A methionine, with its flexible, sulfur-bearing side chain, stands out among the lysines and glutamates near the C-terminus of the ribosomal processing cysteine protease Prp from Peptoniphilus. This protein is the target, and the binder is an antibody Fv. All structures and effects on binding described here are computed, and none has been measured.

Target sequence: MISIEIYKKDNLFFGFKSQGHADYSNGEYDIVCAGVSTLTQTLYFYLQDKGITDVEESQKQGYLYYKVKKNIEKPEVQAAFEFMLTGLELLKNNYSKYIKLKIMEVQND

Starting Fv: VH: EVQLLESGPGLVKPSQTLSLTCTVSGGSISDPDYDWSWIRQHPGKGLEWIGYIPTPDIMVYNPSLKSRVAMSVDTSKNQFSLTLSSVTAADTAVYYCARDVFLDINIDIWGQGTLVTVSS VL: DIQMTQSPSSLSASVGDRVTIACRASQSISSYLNWYQQKPGKAPKLLIYAASTLQSGVPSRFSGSGSGTDFTLTISSVRPEDFATYFCQQSSSVPDTFGQGTKVDIK

Predicted complex (target, then binder):
Amino acid sequence: MISIEIYKKDNLFFGFKSQGHADYSNGEYDIVCAGVSTLTQTLYFYLQDKGITDVEESQKQGYLYYKVKKNIEKPEVQAAFEFMLTGLELLKNNYSKYIKLKIMEVQND
Amino acid sequence: EVQLLESGPGLVKPSQTLSLTCTVSGGSISDPDYDWSWIRQHPGKGLEWIGYIPTPDIMVYNPSLKSRVAMSVDTSKNQFSLTLSSVTAADTAVYYCARDVFLDINIDIWGQGTLVTVSS
Amino acid sequence: DIQMTQSPSSLSASVGDRVTIACRASQSISSYLNWYQQKPGKAPKLLIYAASTLQSGVPSRFSGSGSGTDFTLTISSVRPEDFATYFCQQSSSVPDTFGQGTKVDIK
Repeated sequence: MISIEIYKKDNLFFGFKSQGHADYSNGEYDIVCAGVSTLTQTLYFYLQDKGITDVEESQKQGYLYYKVKKNIEKPEVQAAFEFMLTGLELLKNNYSKYIKLKIMEVQND
Repeated sequence: EVQLLESGPGLVKPSQTLSLTCTVSGGSISDPDYDWSWIRQHPGKGLEWIGYIPTPDIMVYNPSLKSRVAMSVDTSKNQFSLTLSSVTAADTAVYYCARDVFLDINIDIWGQGTLVTVSS
Repeated sequence: DIQMTQSPSSLSASVGDRVTIACRASQSISSYLNWYQQKPGKAPKLLIYAASTLQSGVPSRFSGSGSGTDFTLTISSVRPEDFATYFCQQSSSVPDTFGQGTKVDIK
């Protein structure tokens, strides 16, 4: 099982939290883990390459937290989050028992 | 063993602000495996989720309450807090703080609960 | 909001009876359903999460089943300490919502 929360404020995406266990005895779970990891890591490195470096992140085995602190309104930031979300929805639609996806309206950050 | 304890005034007058604090012992409020939540139980009725804190600087509220609710975290005291403004008699309930397991998507530890009565 | 409906609202059982409580979601929640037990004057206690996974320390006479919209809690042989109110909770979408509860009384 992989759980993902995507955070937005005033209709602008700014962060996410992801956690899941590795389960090498389940090939479909392993595919979903690889897909989620690819999408979330690509978001991180893409935004870094675009100069979005005022971020907060925390990572350990099976856990990733990422938050953009400034300039979230820039088109490249919102497009990157929207692209990642589209990929995550694709995974959820095809592997719904292995992935939980929640979009959260936040009152402060 | 992790334990949660609610504290705050048990009686609040209408239109005032309800304030509660949850003290966490035997564990860290900053542990990324856990989220921290508030739930209330109305007299003779069901449970209502108020909101939760996925990280110390992000708060997520029930849309039905979001205009009146605020939550906060004090990591140095290992505490998290709830305020609910402009209270009415409908806000009379037992208020629970709780620990959520992020990965399992459940509430594994509840505080003992504290009754808050809104009465003139 | 996802509405959670429990049936029955109350039931009476004798020690040793099989007890079955139903919970229905207004839309699919996959398997993101939790069950809680609450005794008078006490906080709820987690019994089952992910529809069928038994919480550590919970007796094996409790079991859960279902996915999608229809879920069941079963007590295979009721004990005196099982007379309580039981709540289901969906954790699929915000806001989390609870069923109205099922009171299990001694017959």

Binder residues are marked HC (heavy chain) or LC (light chain), and unmarked residues belong to the target. Numbering is sequential along each chain and follows no antibody scheme. Each variant is built on the current lead and compared with it.

The starting Fv is the initial lead, but it cannot be placed reliably on Prp, so its contacts are unknown. The first variant combines HC p.Pro32Arg in CDR-H1 with HC p.Ile58Arg in CDR-H2. These long, cationic side chains are predicted to impair binding, and the placement stays uncertain.

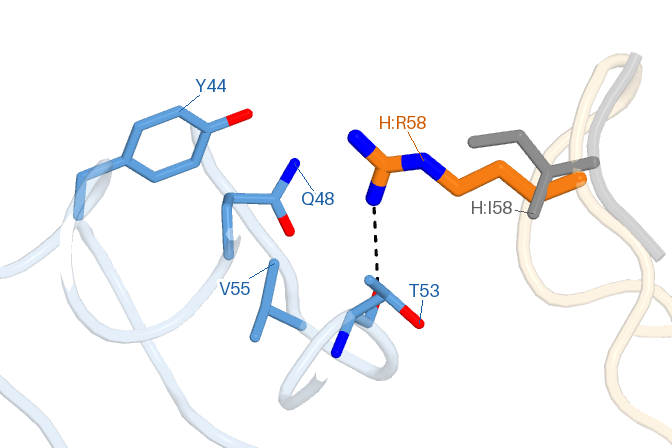
HC p.Ile58Arg near Tyr44, Gln48, Thr53 and Val55, with the old binder laid onto the new pose (old side chain gray, new one orange, target residues blue). Throughout, dashed lines are the polar contacts of just the one model drawn; the discussion ignores those that don't recur across predictions.

HC p.Ile58Val shortens the same isoleucine, while LC p.Val94Asp puts a charge in CDR-L3. By the model, this variant is less likely to bind. Both substitutions remove hydrophobic surface, but no dependable structure links that to the result.

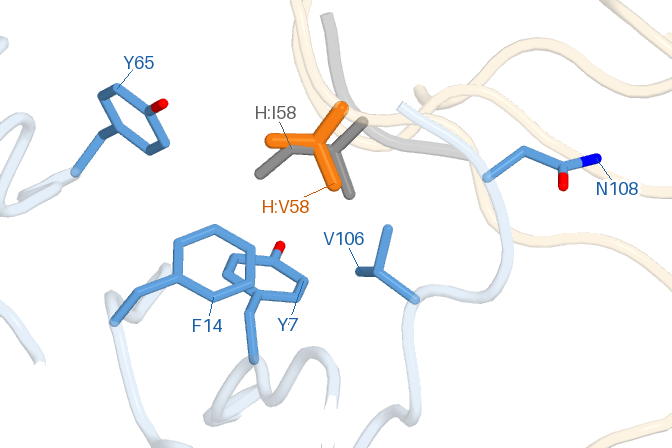
HC p.Ile58Val with the target's Tyr7, Phe14, Tyr65 and Val106.

HC p.Asp35Gln neutralizes a CDR-H1 acid, and HC p.Pro54Ile replaces a CDR-H2 proline with a branched side chain. The pair is predicted to be harmful, again without a settled interface to explain why.

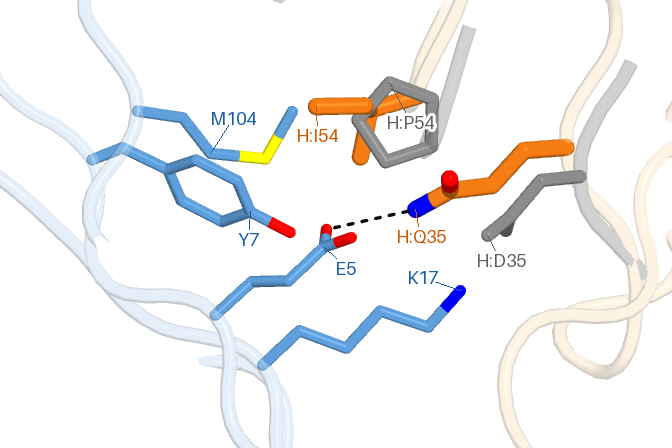
HC p.Pro54Ile and HC p.Asp35Gln beside Glu5, Tyr7, Lys17 and Met104.

HC p.Pro54Trp and HC p.Asp57Pro add an aromatic ring to CDR-H2 and move a proline along the loop. Predicted binding is impaired, and the orientation remains unresolved.

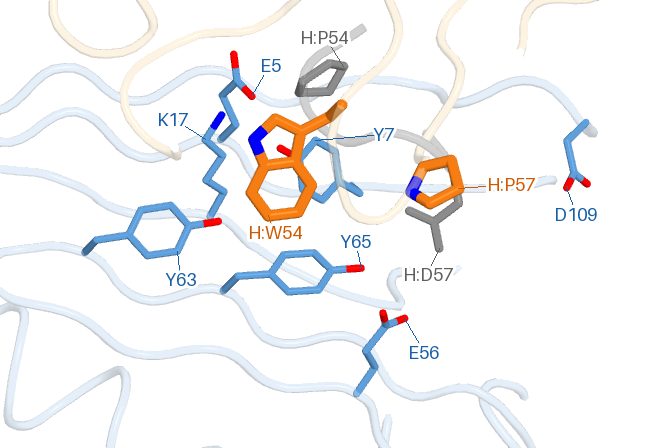
HC p.Pro54Trp and HC p.Asp57Pro among Tyr7, Lys17, Glu56 and Tyr65.

Still on the starting Fv, HC p.Pro56Lys in CDR-H2 is paired with HC p.Ile105Asp in CDR-H3. The variant is predicted to improve binding and becomes the current lead, now with a well-defined pose. HC Asp105 forms salt bridges with Lys100 and Lys102, whereas HC Lys56 only grazes Glu56. An acid suits two lysines lying side by side on a strand and may anchor the Fv, although removing the proline could also matter.

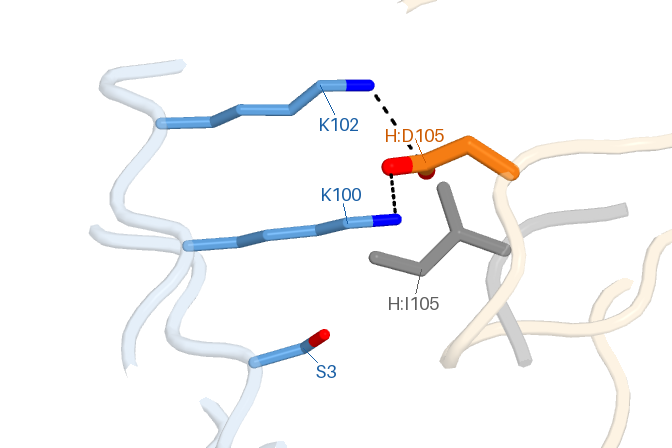
HC p.Ile105Asp with Ser3, Lys100 and Lys102.

The next variant carries HC p.Pro32Arg, p.Asp57Arg, p.Ile58Tyr and p.Leu103His. In the lead, HC Pro32 rests against Lys60 and Tyr63, HC Asp57 lies near the like-charged Glu56, and the HC Leu103 backbone hydrogen-bonds to Lys100. HC Ile58 nestles among Tyr7, Phe14, Tyr65 and Val106. The set is predicted to be very harmful, and the defined pose is lost. Arginine beside Lys60 or tyrosine crowding the hydrophobic patch could be responsible.

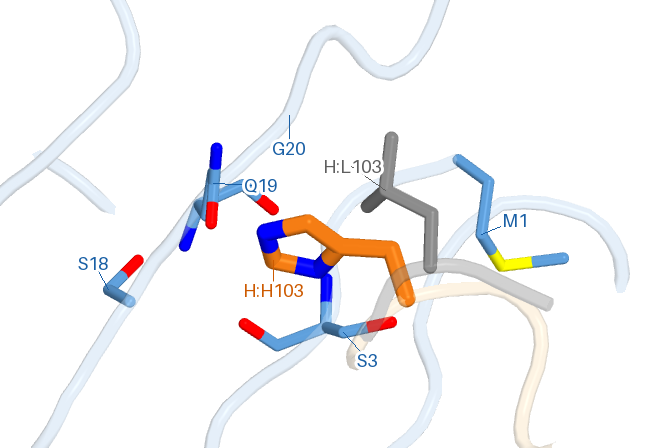
HC p.Leu103His near Met1, Ser3, Gln19 and Gly20, with the variant laid onto the earlier design's pose.

HC p.Met59Thr and p.Asp105Ser come with LC p.Tyr32Asp and p.Leu33Val. HC Met59 makes a backbone-to-backbone hydrogen bond with Gln107, HC Asp105 holds the lysine pair, LC Tyr32 leans on Lys100, and LC Leu33 has no stable contact. The combination is predicted to be harmless but no better, so the lead stands. HC Thr59 keeps the main-chain bond. HC Ser105 gives up both salt bridges while LC Asp32 gains one to Lys100, suggesting that one acid partly compensates for the other.

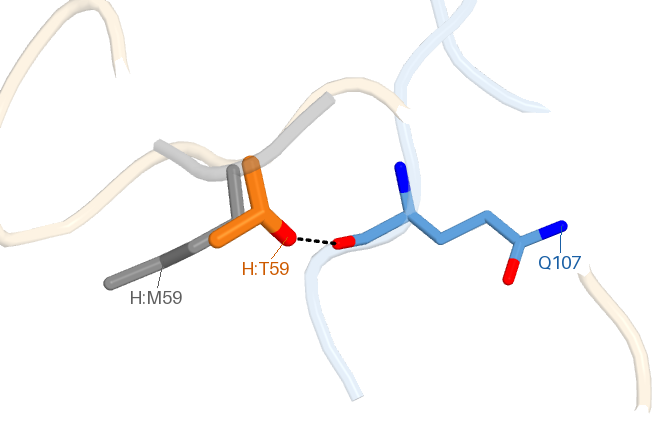
HC p.Met59Thr next to Gln107.

HC p.Met59Ile revisits the partner of Gln107, and HC p.Phe102Trp enlarges a CDR-H3 ring that lies across Ser3, Glu5, Lys17 and Gln19. The model finds this variant far less likely to bind and cannot place it reliably. Since position 59 has accepted the similarly branched threonine, the bulky indole is the likelier cause, though neither substitution is tested alone.

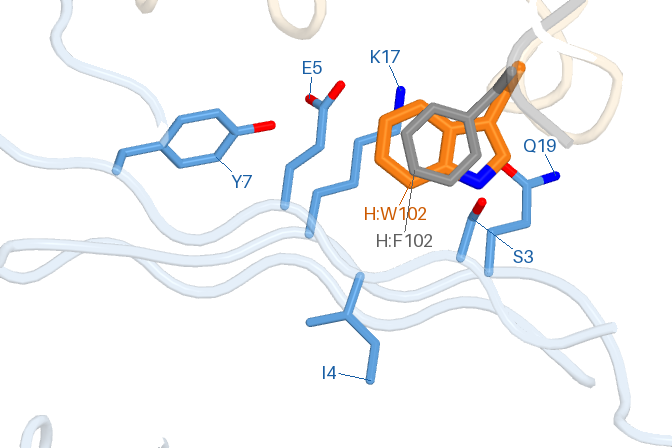
HC p.Phe102Trp with Ser3, Glu5, Lys17 and Gln19.

HC p.Asp33Gly, p.Asp35Glu, p.Tyr61Phe and p.Phe102Leu follow. Besides the HC Phe102 contacts, the lead has HC Asp33 hydrogen-bonded to Gln19 and HC Tyr61 against Gln107. HC Asp35 pairs with Lys17 but sits close to the acidic Glu5. Together the substitutions are predicted to impair binding, and the pose becomes uncertain. Glycine cannot supply a side-chain hydrogen bond, and glutamate retains a charge that may repel Glu5.

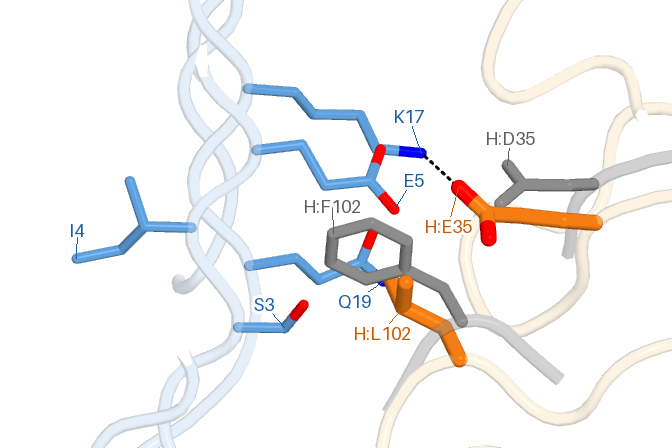
HC p.Phe102Leu and HC p.Asp35Glu near Ser3, Glu5, Lys17 and Gln19.

HC p.Asp33Glu, p.Tyr52His and p.Phe102Met are joined by LC p.Tyr32Phe. These affect the contacts just described at Gln19, the neighbouring strand surface and Lys100, as well as HC Tyr52, which hydrogen-bonds to Glu5 and touches Met104. Predicted binding is essentially unchanged, and the lead is kept. HC Met102 covers the same residues as phenylalanine, so a ring appears dispensable there. HC Glu33, HC His52 and LC Phe32 stay against Gln19, Met104 and Lys100, respectively, although the hydrogen bonds from HC positions 33 and 52 disappear.

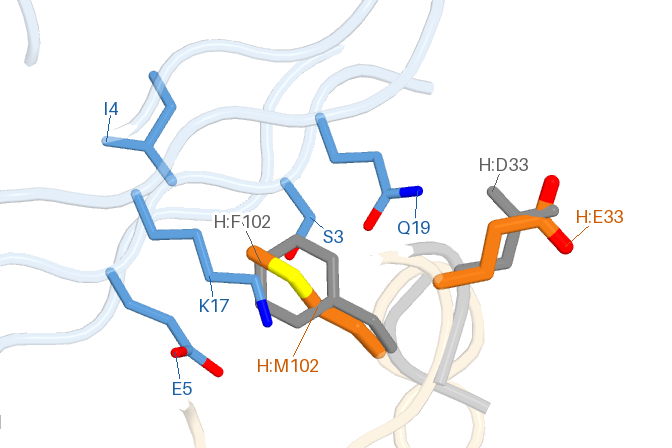
HC p.Phe102Met and HC p.Asp33Glu with Ser3, Glu5, Lys17 and Gln19.

Another variant combines HC p.Pro54Phe, p.Met59Val, p.Val60Pro and p.Phe102Leu. HC Pro54 touches Tyr7 and bonds to Lys17 through its backbone, while HC Val60, next to the Gln107 pairing, contacts Val106. The prediction is strongly harmful, with no trustworthy pose. Proline at 60 may distort the paired backbone, and leucine at 102 may fit less readily than the unbranched methionine.

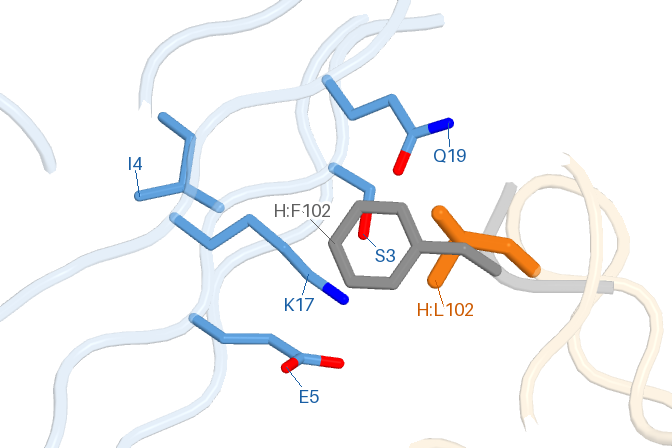
HC p.Phe102Leu beside Ser3, Ile4, Glu5, Lys17 and Gln19.

HC p.Asp35Ala, p.Pro54Gln, p.Thr55Ser and p.Phe102Tyr alter three residues that contact Lys17, along with HC Thr55, which rests on Tyr65. This variant is much less likely to bind, by the model, and its placement is unclear. Several simultaneous changes around one lysine may disrupt the fit, but no single culprit emerges.

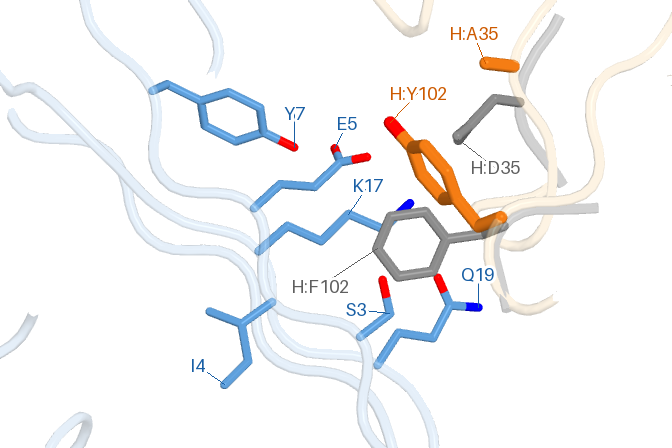
HC p.Phe102Tyr and HC p.Asp35Ala near Glu5, Tyr7, Lys17 and Gln19.

HC p.Tyr52Trp, p.Pro54Tyr, p.Ile58Trp and p.Met59Ser remodel the CDR-H2 residues facing Glu5, Met104, the Tyr7 patch and Gln107. They are predicted to impair binding severely, leaving no reliable pose. Three larger aromatic side chains probably overfill a closely fitted loop.

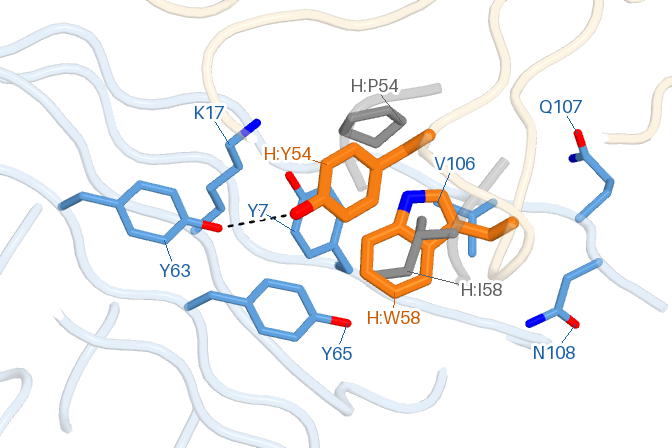
HC p.Ile58Trp and HC p.Pro54Tyr with Tyr7, Lys17, Tyr65 and Val106.

HC p.Pro32Ser, p.Thr55Asp and p.Met59Arg accompany LC p.Ser91Thr. The old heavy-chain residues contact Lys60 and Tyr63, Tyr65, and Gln107, respectively, and the LC Ser91 backbone bonds to Lys102. The set is predicted to be helpful and becomes the current lead. HC Ser32 gains a hydrogen bond to Lys60, and HC Asp55 gains one to Tyr65 despite approaching Glu56. Both backbone bonds survive, and new salt bridges join HC Lys56 to Glu56 and HC Asp57 to Lys67. The added polar pairing plausibly accounts for the gain.

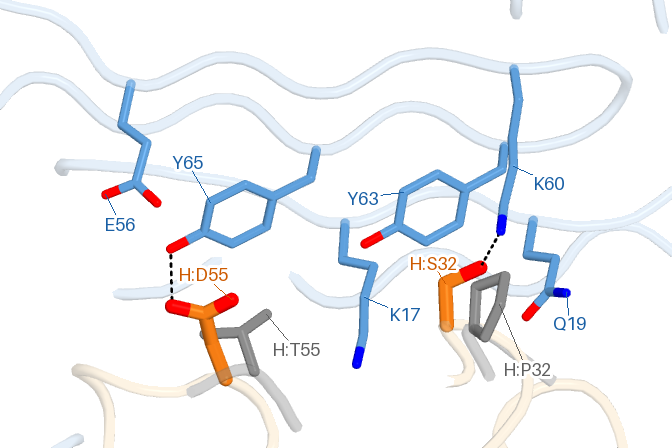
HC p.Pro32Ser and HC p.Thr55Asp with Glu56, Lys60, Tyr63 and Tyr65.

HC p.Asp35Asn and p.Pro54Asn replace the acid between Glu5 and Lys17 and the proline touching Tyr7 and Lys17. By the model, the variant is far more likely to bind, and it takes over as the current lead. The asparagines only brush Glu5 and Tyr7, respectively. The HC Ser32 backbone now bonds to Lys17, and HC Lys56 settles against Tyr65 as HC Asp55 leaves both Tyr65 and Glu56. Relief of two like-charge encounters may outweigh the lost bonds. Neutrality at 35 is no guarantee, however, since glutamine and alanine appear there in poorer variants, so asparagine's size or its partner substitution may also matter.

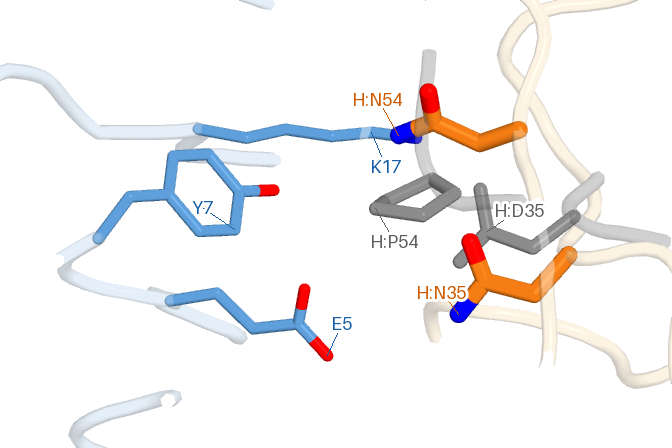
HC p.Pro54Asn and HC p.Asp35Asn near Glu5, Tyr7 and Lys17.

HC p.Asp33Asn is combined with LC p.Tyr32Asp, p.Thr53Ser and p.Val94Phe. HC Asp33 bonds to Gln19, LC Tyr32 touches Lys100, LC Val94 touches Met104, and LC Thr53 makes no lasting contact. Predicted binding improves, and all four enter the current lead. HC Asn33 preserves its hydrogen bond, and LC Phe94 spreads over Met104 and Glu105. LC Asp32 forms a salt bridge with Lys100, this time with HC Asp105 retained, and LC Asp96 pairs with Lys102. Fuller charge pairing and broader packing are both reasonable explanations.

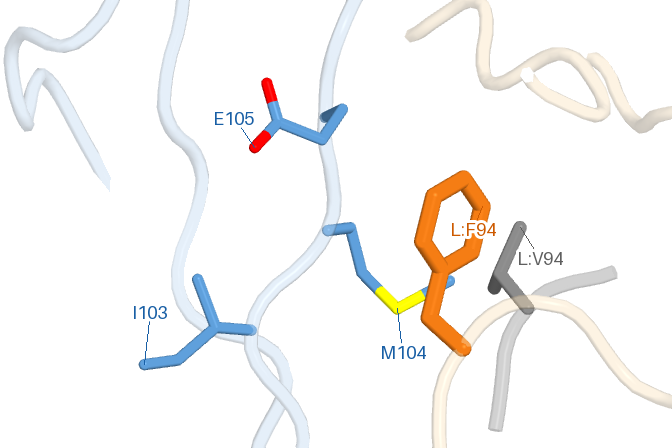
LC p.Val94Phe with Ile103, Met104 and Glu105.

HC p.Asn33Val comes with LC p.Thr91Glu, p.Ser93Trp and p.Asp96Ser. HC Asn33 bonds to Gln19 and LC Thr91 to both lysines, while LC Ser93 skims Lys102 and LC Asp96 forms a salt bridge with it. The variant is predicted to be very harmful and is set aside. HC Val33 touches Gln19 without bonding, and LC Trp93 and LC Ser96 make no persistent contact. LC Glu91 gains a salt bridge to Lys102 but releases Lys100, which apparently fails to repay the lost polar contacts.

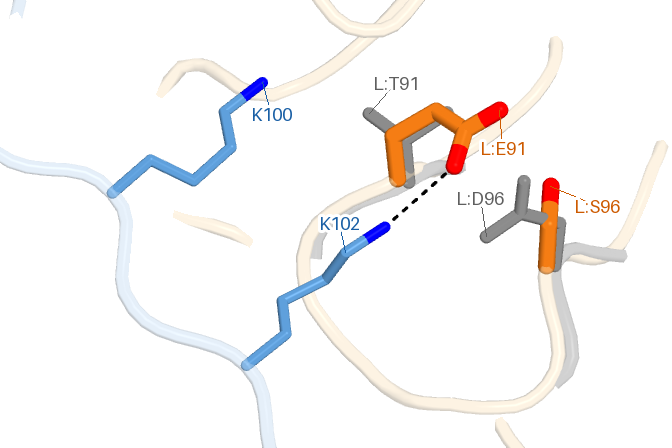
LC p.Thr91Glu and LC p.Asp96Ser beside Lys100 and Lys102.

The best design overall is therefore the lead that introduces LC Phe94. It has a confidently modelled interface and is far more likely to bind than the starting Fv, by the model. It carries HC Ser32, Asn33, Asn35, Asn54, Asp55, Lys56, Arg59 and Asp105, together with LC Asp32, Ser53, Thr91 and Phe94.

Final Fv: VH: EVQLLESGPGLVKPSQTLSLTCTVSGGSISDSNYNWSWIRQHPGKGLEWIGYINDKDIRVYNPSLKSRVAMSVDTSKNQFSLTLSSVTAADTAVYYCARDVFLDDNIDIWGQGTLVTVSS VL: DIQMTQSPSSLSASVGDRVTIACRASQSISSDLNWYQQKPGKAPKLLIYAASSLQSGVPSRFSGSGSGTDFTLTISSVRPEDFATYFCQQTSSFPDTFGQGTKVDIK

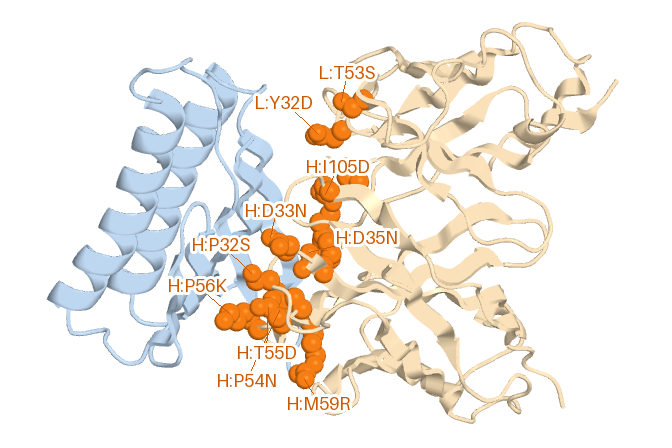
The whole final complex, with the target pale blue, the binder pale orange and side chains that differ from the start as orange spheres.

The predictions favor a binder that surrounds Lys100 and Lys102 with short acids at HC 105, LC 32 and LC 96, supported by hydrogen bonds from LC Thr91. They favor hydrophobic cover for Met104 from HC Tyr52, HC Val60 and LC Phe94, and HC Ile58 against Tyr7, Phe14 and Val106. HC 59 pairs with Gln107 through its backbone, and arginine there also reaches Asp109. HC 102 suits phenylalanine or methionine, while small, neutral polar residues suit HC 32, 33, 35 and 54, around Lys17, Gln19 and Lys60. Because the substitutions come in groups, the cautions are inferences: avoid acids close to Glu5, larger aromatics at HC 54, 58 and 102, proline at HC 60, and changes that strip polar partners from the lysine pair.